A binder for this site had to cover exposed nonpolar side chains while satisfying the polar groups between them. The target, an EfeO-type cupredoxin-like domain-containing protein from Alphaproteobacteria, offered a surface made mostly of loops. Its L29, F52, F88 and P90 lay among H89, N91 and the positively charged R51, K59 and R87.

Target sequence: MLLSGAAVLAGGPLARAHNGTVHVAIENLAFVPTEVEVRVGETIEWTNNDRFAHTATVKGGWEVTIPPGTKATRVVTANDSVNYYCRFHPNMKGRIVTTA

The starting design, a 70-residue minibinder, met this surface with two helices and the loop joining them.

Starting sequence: GKKDEKLFKKYLEGVLEVAEAGDKDVDYAAVIEFMKKQAKKIKMSPEVKKLYKTTLKKLKKMEKLQKLQQ

Co-folded model of the target and the binder:
Amino acid sequence: MLLSGAAVLAGGPLARAHNGTVHVAIENLAFVPTEVEVRVGETIEWTNNDRFAHTATVKGGWEVTIPPGTKATRVVTANDSVNYYCRFHPNMKGRIVTTA
Amino acid sequence: GKKDEKLFKKYLEGVLEVAEAGDKDVDYAAVIEFMKKQAKKIKMSPEVKKLYKTTLKKLKKMEKLQKLQQ
Repeated sequence: MLLSGAAVLAGGPLARAHNGTVHVAIENLAFVPTEVEVRVGETIEWTNNDRFAHTATVKGGWEVTIPPGTKATRVVTANDSVNYYCRFHPNMKGRIVTTA
Repeated sequence: GKKDEKLFKKYLEGVLEVAEAGDKDVDYAAVIEFMKKQAKKIKMSPEVKKLYKTTLKKLKKMEKLQKLQQ
């Protein structure tokens, strides 16, 4: 195999899953891209390229902690779009647009 | 290093802006704890040290107000 899995590049106006996983980089105190599109059952993977720990926090909901230089994941289980932020850097914001 | 101080300065500026806006949803205690921990690891220029002291003062005021509202 030329690749270790099928590649499905993001198309349309929002970043989309690659092999069922949507990738968000954390760089310079920002989520890149800021907004992603996912389906229920797909995974979001944050890769923290900063030297600071970060979180992806939904107020009143869930929180994922991402230590420096690590990755963390969350499977999308709810069919609703949410805004999230870093609890340590509250001006760091992102958005997950969930489609059926 | 220089890269670490630059990132920390960006952090302080963003946190100060949020605190000055009076955002009630911020966990100010968590921000203060994180900020102090990172500050111990970073050699700060006089400019950044002044910004750090200013930011910490504002955050502590916001934390106190937040605790009074519990």

All structures and effects on binding described here were computed, so they are plausible estimates and not measurements. Every mutation was made in the binder, and each variant was compared with its parent, the best design up to that point.

## Variant 1: K6A

Binder K6, in helix 1, had no lasting contact with the target. The complex bearing K6A was predicted to be about as tight as the parent's. Alanine found no partner either, which suggested that this position lay outside the interface. K6 was kept.

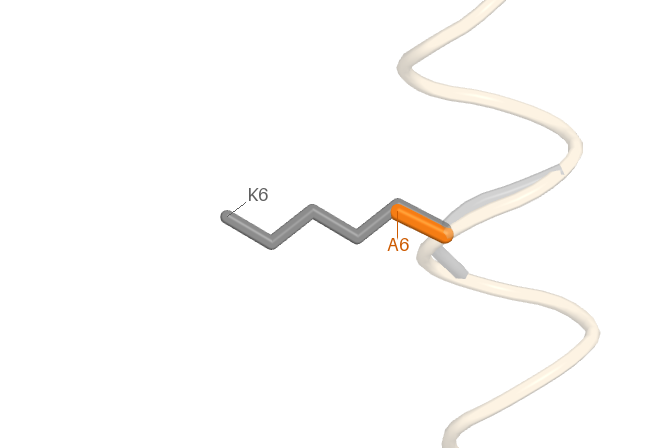
K6A, with the old side chain in gray and the new in orange; target residues, otherwise blue, are too distant to appear. In every panel, a dashed line is a polar contact in that particular model; the text goes by what most predictions agree on, which may be fewer bonds.

## Variant 2: K10F

Binder K10, in helix 1, lay against target L29 and hydrogen-bonded to the backbone of target N28. In the prediction, the K10F variant seemed to bind less strongly than the parent. Phenylalanine still met target L29, as binder Y11 now did too, but the hydrogen bond was gone. Extra nonpolar contact apparently did not repay that loss, and K10 stayed.

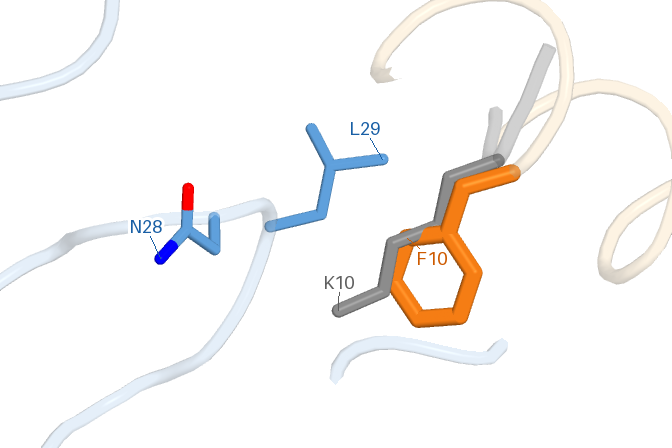
K10F beside target N28 and L29.

## Variant 3: D25E

Binder D25, in the loop, rested on target K59 and formed a salt bridge with it. The computed verdict on D25E was neutral. Glutamate traded those contacts for a backbone hydrogen bond to the same lysine, perhaps an even exchange. The parent was unchanged.

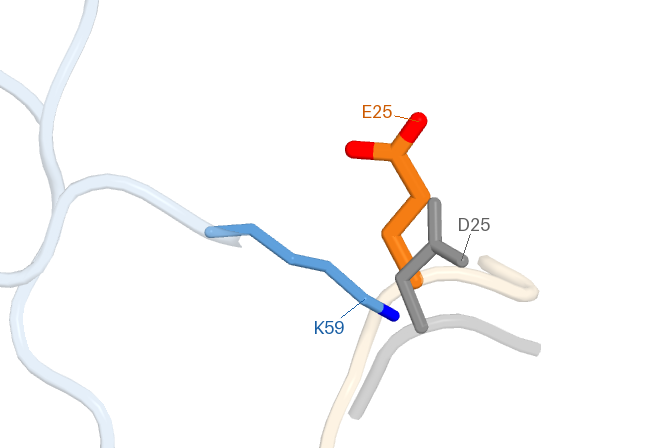
D25E beside target K59.

## Variant 4: G14S

Binder G14, in helix 1, only grazed target N91. In models of the complex, the G14S variant bound more favorably than the parent. Serine settled against target H89 and hydrogen-bonded to it. Binder Y11 also reached target F52 and binder V31 reached target F88, although binder F34 left target H89. A small hydroxyl-bearing side chain probably made use of space that glycine had left empty. G14S was carried forward.

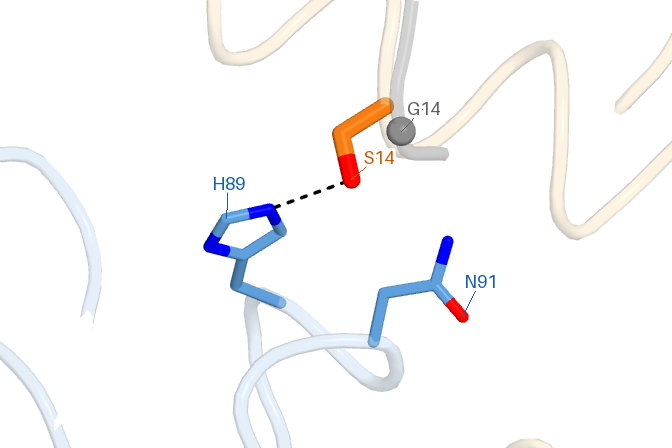
G14S with target H89 and N91.

## Variant 5: L7Q

Binder L7, in helix 1, nestled among target N28, L29, D50 and F52. Introduced into the parent, L7Q was predicted to loosen binding greatly. Glutamine gained a hydrogen bond to target D50 but lost touch with target N28, and binder Y11 came off target F52. In this parent, the new polar bond seemed a poor substitute for leucine's packing. The variant was set aside.

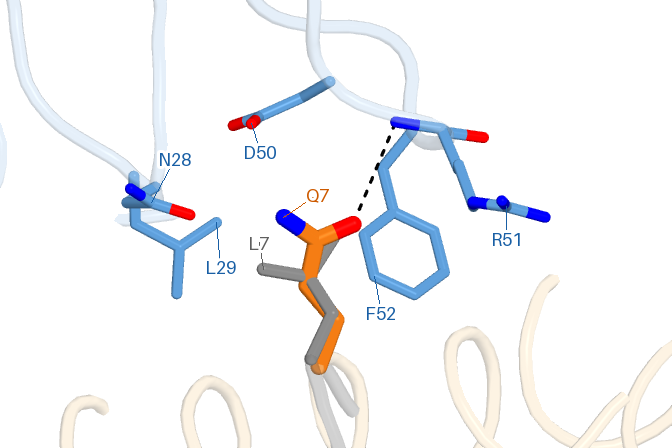
L7Q among target N28, L29, D50, R51 and F52.

## Variant 6: L7Q, Y11Q, V15N, T18 in place of V18

The mutations L7Q, Y11Q, V15N and V18T ran along one face of helix 1. Binder L7 touched target N28, L29, D50 and F52, while Y11 lay on target F52 and H89 and hydrogen-bonded to the target F88 backbone. Binder V15 skimmed target F88 through P90, and V18 covered target P90 and N91. The complex bearing all four was predicted to be tighter than the parent's.

Binder Q11 touched target L29, F52 and H89 and hydrogen-bonded to that histidine. Binder T18 stayed on target P90 and, along with binder E17, hydrogen-bonded to target N91. Binder Q7 retained only target F52, and N15 remained marginal. Binder D4 and F8 lost packing, and K10 lost its hydrogen bond.

Better pairing with the target's polar groups may have outweighed these losses, but no single mutation could be credited. All four were carried forward, including L7Q, which had been so costly alone.

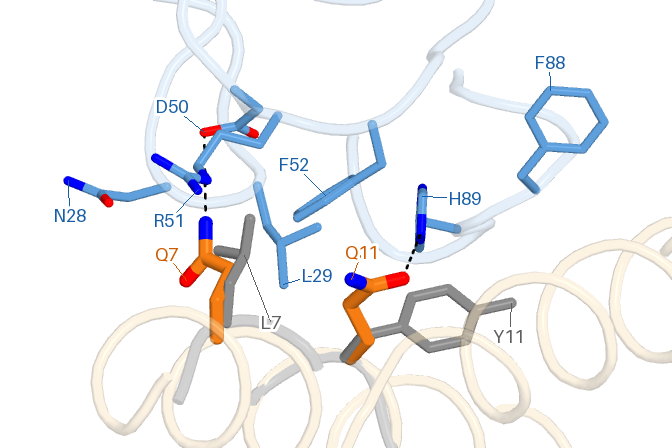
Y11Q and L7Q with target residues including L29, F52, F88 and H89.

## Variant 7: V26A

Binder V26, in the loop, leaned on target P90. The V26A variant appeared in the model to bind more strongly than the parent. Alanine still reached the proline, and binder N15 gained a hydrogen bond to the target F88 backbone. The smaller side chain may have let the neighboring helix seat better. V26A joined the parent.

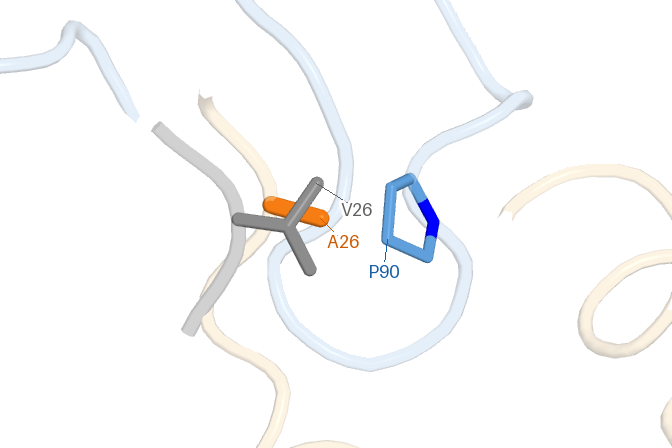
V26A beside target P90.

## Variant 8: Q11E, S14Q, D27K, A30R

Binder Q11 spanned target L29, F52 and H89, and S14 now made a backbone hydrogen bond to target N91. Binder D27 in the loop and A30 in helix 2 both touched target R87, with D27 forming a salt bridge. The computed verdict on this set was a large loss. No reliable binding arrangement emerged. Positive charges beside target R87 were a plausible cause, though inseparable from the helix 1 changes. None was kept.

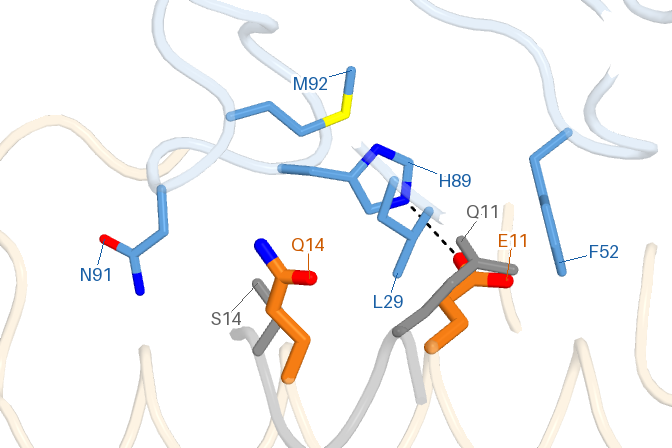
Q11E and S14Q with target L29, F52, H89, N91 and M92.

## Variant 9: D4E, Q7L, S14Q, F34L

In helix 1, binder D4 paired with target R51, Q7 touched target F52, and S14 bonded to target N91. Binder F34, in helix 2, lay across target A53, F88 and H89. Modelled with the target, this variant bound far less favorably than the parent and was dropped. Its placement was too uncertain to interpret. Removing the ring at position 34 or enlarging position 14 could each have contributed.

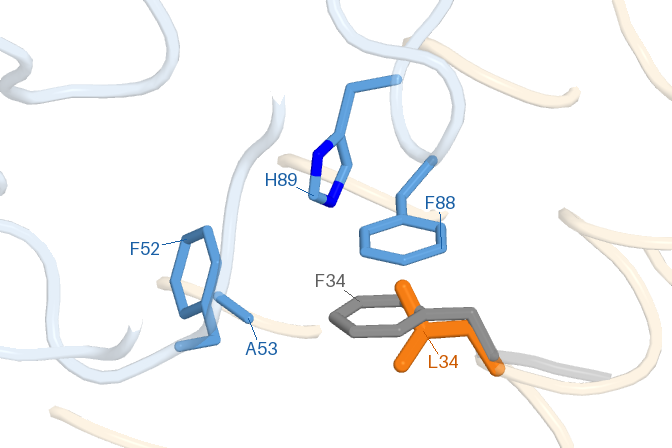
F34L laid onto the parent's pose, with target F52, A53, F88 and H89.

## Variant 10: F34W

Binder F34 presented its ring to target A53, F88 and H89. Built into the parent, F34W was predicted to weaken binding sharply. Tryptophan held only target F88, and binder D27 stopped packing against target R87. The larger ring probably did not fit where phenylalanine had, so aromatic character alone was not enough. F34 stayed.

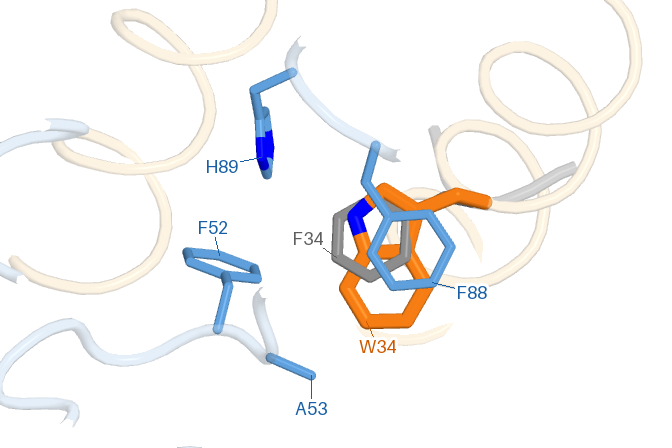
F34W with target F52, A53, F88 and H89.

## Variant 11: D4Y, Q11W, T18S, D23Q

Binder D4 formed a salt bridge with target R51, Q11 met target L29, F52 and H89, and T18 engaged target P90 and N91. Binder D23, in the loop, only brushed target P90 and K93. The complex with these mutations was expected to be much looser than the parent's.

Binder Y4 touched target R51 without pairing charges, W11 kept the bond to target H89 but lost target F52, and S18 made little contact. Binder V31 and F34 also lost packing. New contacts from binder Q23 to target P90 and from binder F8 to target F52 apparently could not compensate, and the parent stood.

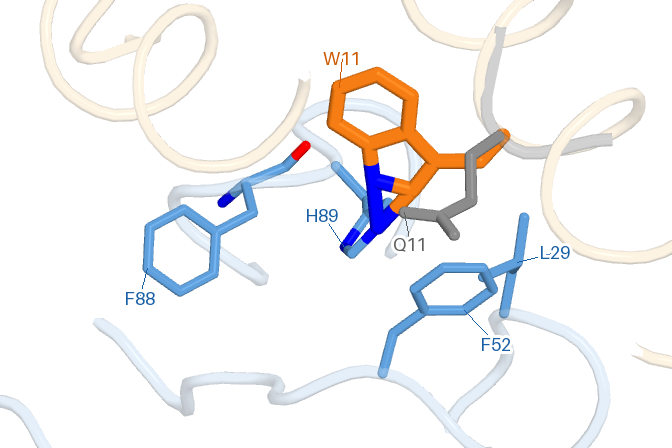
Q11W with target L29, F52, F88 and H89.

## Variant 12: D23E

Binder D23 sat at the fringe of the site, near target P90 and K93. As modelled, the D23E variant seemed to bind less strongly than the parent. Glutamate made no persistent contact, so the contacts did not explain the decline. D23 was retained.

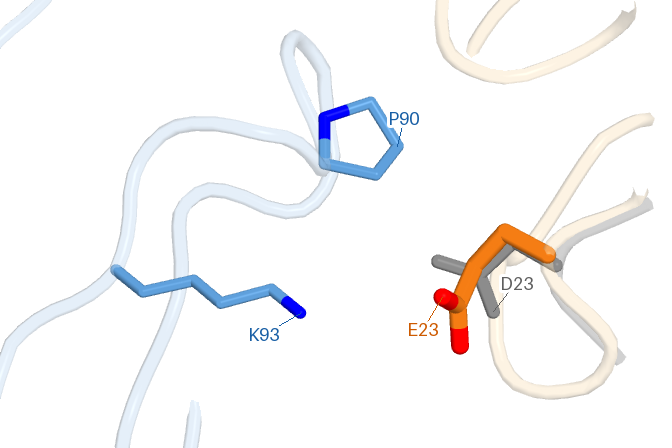
D23E near target P90 and K93.

## Variant 13: S14R, N15S, E17I, D25P

Binder S14 bonded to target N91, which binder E17 now only grazed. Binder N15 bonded to the target F88 backbone, and D25 paired with target K59. The predicted verdict was a heavy loss, and the set was discarded. The binder could not be placed with confidence. Crowding by arginine, a shortened hydrogen-bond donor and a proline in the loop were all possible causes.

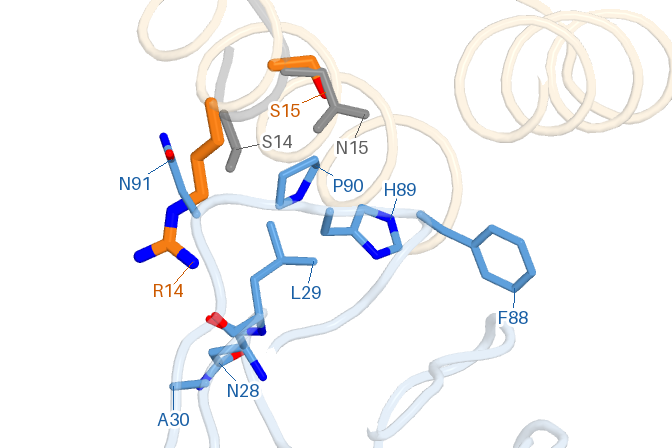
S14R and N15S laid onto the parent's pose, with target residues including L29, F88, H89 and N91.

## Variant 14: K10F, N15F, V31L, F34L

In this parent, binder K10 and N15 hydrogen-bonded to the target backbone at N28 and F88, respectively. In helix 2, binder V31 covered target F88 and P90, and F34 covered target A53, F88 and H89. In the computed complex, the variant bound far less favorably than the parent and was not kept. No dependable pose was found. Phenylalanine side chains could supply neither hydrogen bond, and the leucines may also have spoiled the fit of helix 2.

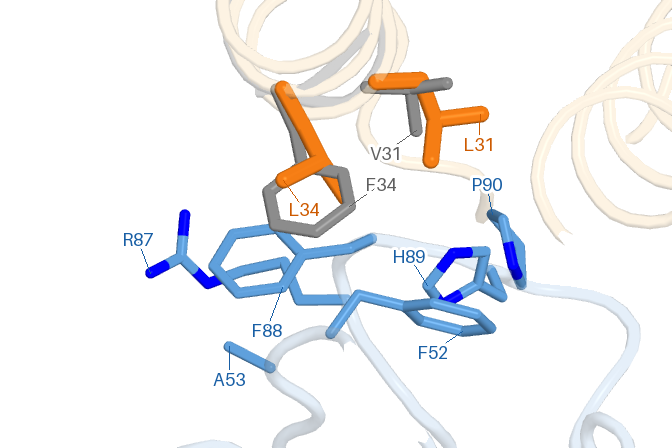
F34L and V31L laid onto the parent's pose, with target residues including A53, F88, H89 and P90.

## Variant 15: Q11I

Binder Q11 touched target L29 and F52 and hydrogen-bonded to target H89. Placed in the parent, Q11I loosened predicted binding. Isoleucine kept the same packing partners but lost the hydrogen bond. Binder Q7 gained a bond to target D50 and binder F8 reached target F52, while binder F34 lost target A53. This suggested that glutamine's amide added something that packing did not replace. Q11 stayed.

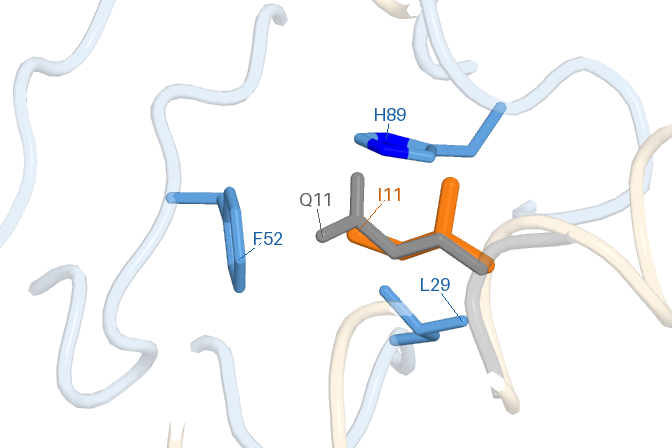
Q11I with target L29, F52 and H89.

## Variant 16: S14D

Binder S14 was linked to target N91 by a backbone hydrogen bond. The complex bearing S14D was predicted to be far looser than the parent's. This mutation alone left the binder without a credible pose. The position may have had too little room, or too little access to water, for a carboxylate. S14 was kept.

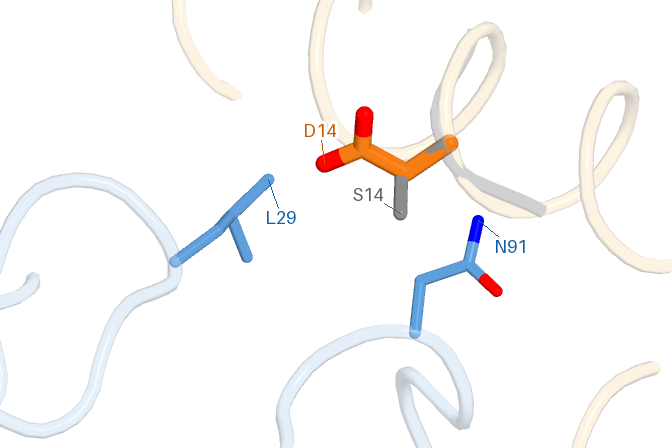
S14D laid onto the parent's pose, with target L29 and N91.

## Variant 17: K3R, T18S, A26N, D27N

Binder K3, in helix 1, hardly reached target R51. Binder T18 and A26 rested on target P90, T18 also bonded to target N91, and D27 paired with target R87. By prediction, this variant appeared to bind less strongly than the parent.

Binder R3 brought a positive charge against target R51, S18 lost threonine's contacts, and N27 lost the salt bridge. Any of these could have offset the packing that binder N26 kept with target P90 and that binder N15 gained with target H89. The parent remained.

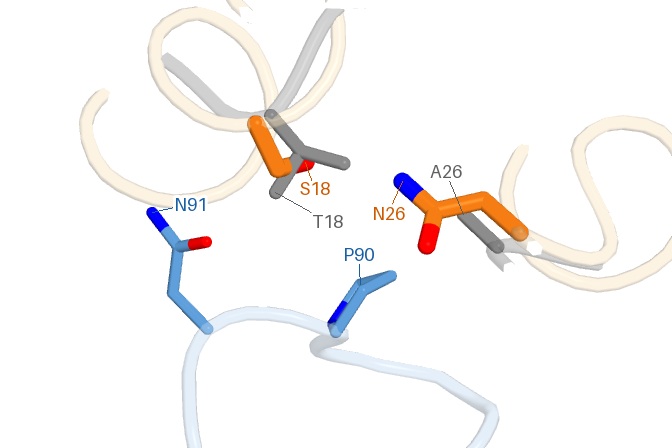
T18S and A26N with target P90 and N91.

## Variant 18: E17Q

Binder E17, in helix 1, made only glancing contact with target N91. The modelled verdict on E17Q was neutral. Glutamine was equally peripheral, suggesting that the charge mattered little here. E17 was left in place.

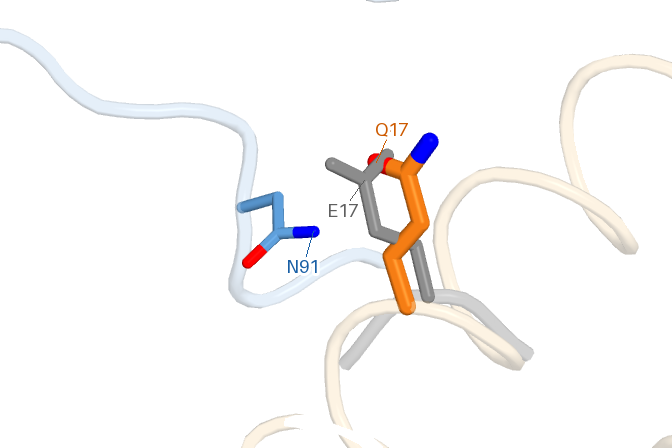
E17Q near target N91.

## Variant 19: S14A, N15L, D27V, A30L

Binder S14 and N15 hydrogen-bonded to target N91 and F88, respectively, while binder D27 and A30 met target R87. In modelling, this variant bound much less favorably than the parent and was rejected. No trustworthy interface was obtained. The nonpolar replacements could form neither the side-chain hydrogen bond at position 15 nor the salt bridge at 27, which probably contributed.

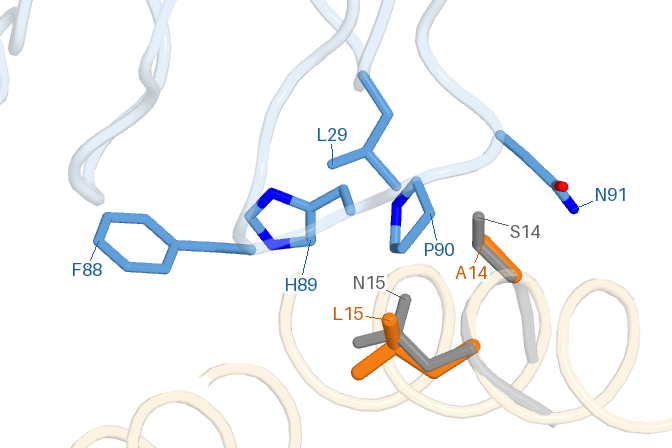
S14A and N15L laid onto the parent's pose, with target L29, F88, H89, P90 and N91.

## The final design and what the predictions favored

The best design was variant 7, carrying L7Q, Y11Q, G14S, V15N, V18T and V26A. It was predicted to bind far better than the starting design, with a confidently modelled interface.

Final sequence: GKKDEKQFKKQLESNLETAEAGDKDADYAAVIEFMKKQAKKIKMSPEVKKLYKTTLKKLKKMEKLQKLQQ

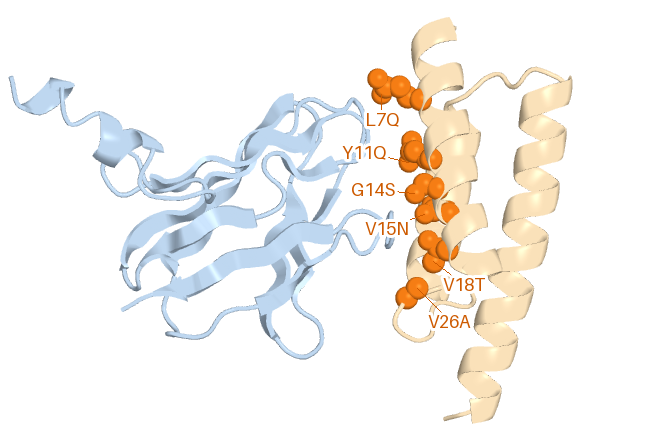
The final complex, with the target in pale blue, the binder in pale orange and side chains changed from the start as orange spheres.

The predictions favored a helix 1 face of small and medium polar residues against the target loop from F88 to N91. On the binder, this meant glutamine at 11 for target H89, serine at 14 near target N91, asparagine at 15 for the target F88 backbone, and threonine at 18 for target P90 and N91. Single mutations supported positions 11 and 14, whereas 15 and 18 changed only in groups. Lysine at 10 reached the target N28 backbone. Glutamine at 7 was accepted only alongside the other polar changes.

Nonpolar contacts were favored when they had a suitable size: binder F34 against target A53, F88 and H89, and a small A26 against target P90. Binder V31, A30 and Q38 completed the packing, though none was tested alone. Around this patch, binder D4, D25 and D27 complemented target R51, K59 and R87, and glutamate served about as well at 25.

The predictions argued against aspartate at binder position 14, tryptophan at 34, glutamate at 23, and trading the hydrogen bonds at 10 or 11 for purely nonpolar contact. More tentatively, the combined mutations disfavored bulk at 14, leucine at 34, loss of the acid at 27, and positive charges facing the target's arginines.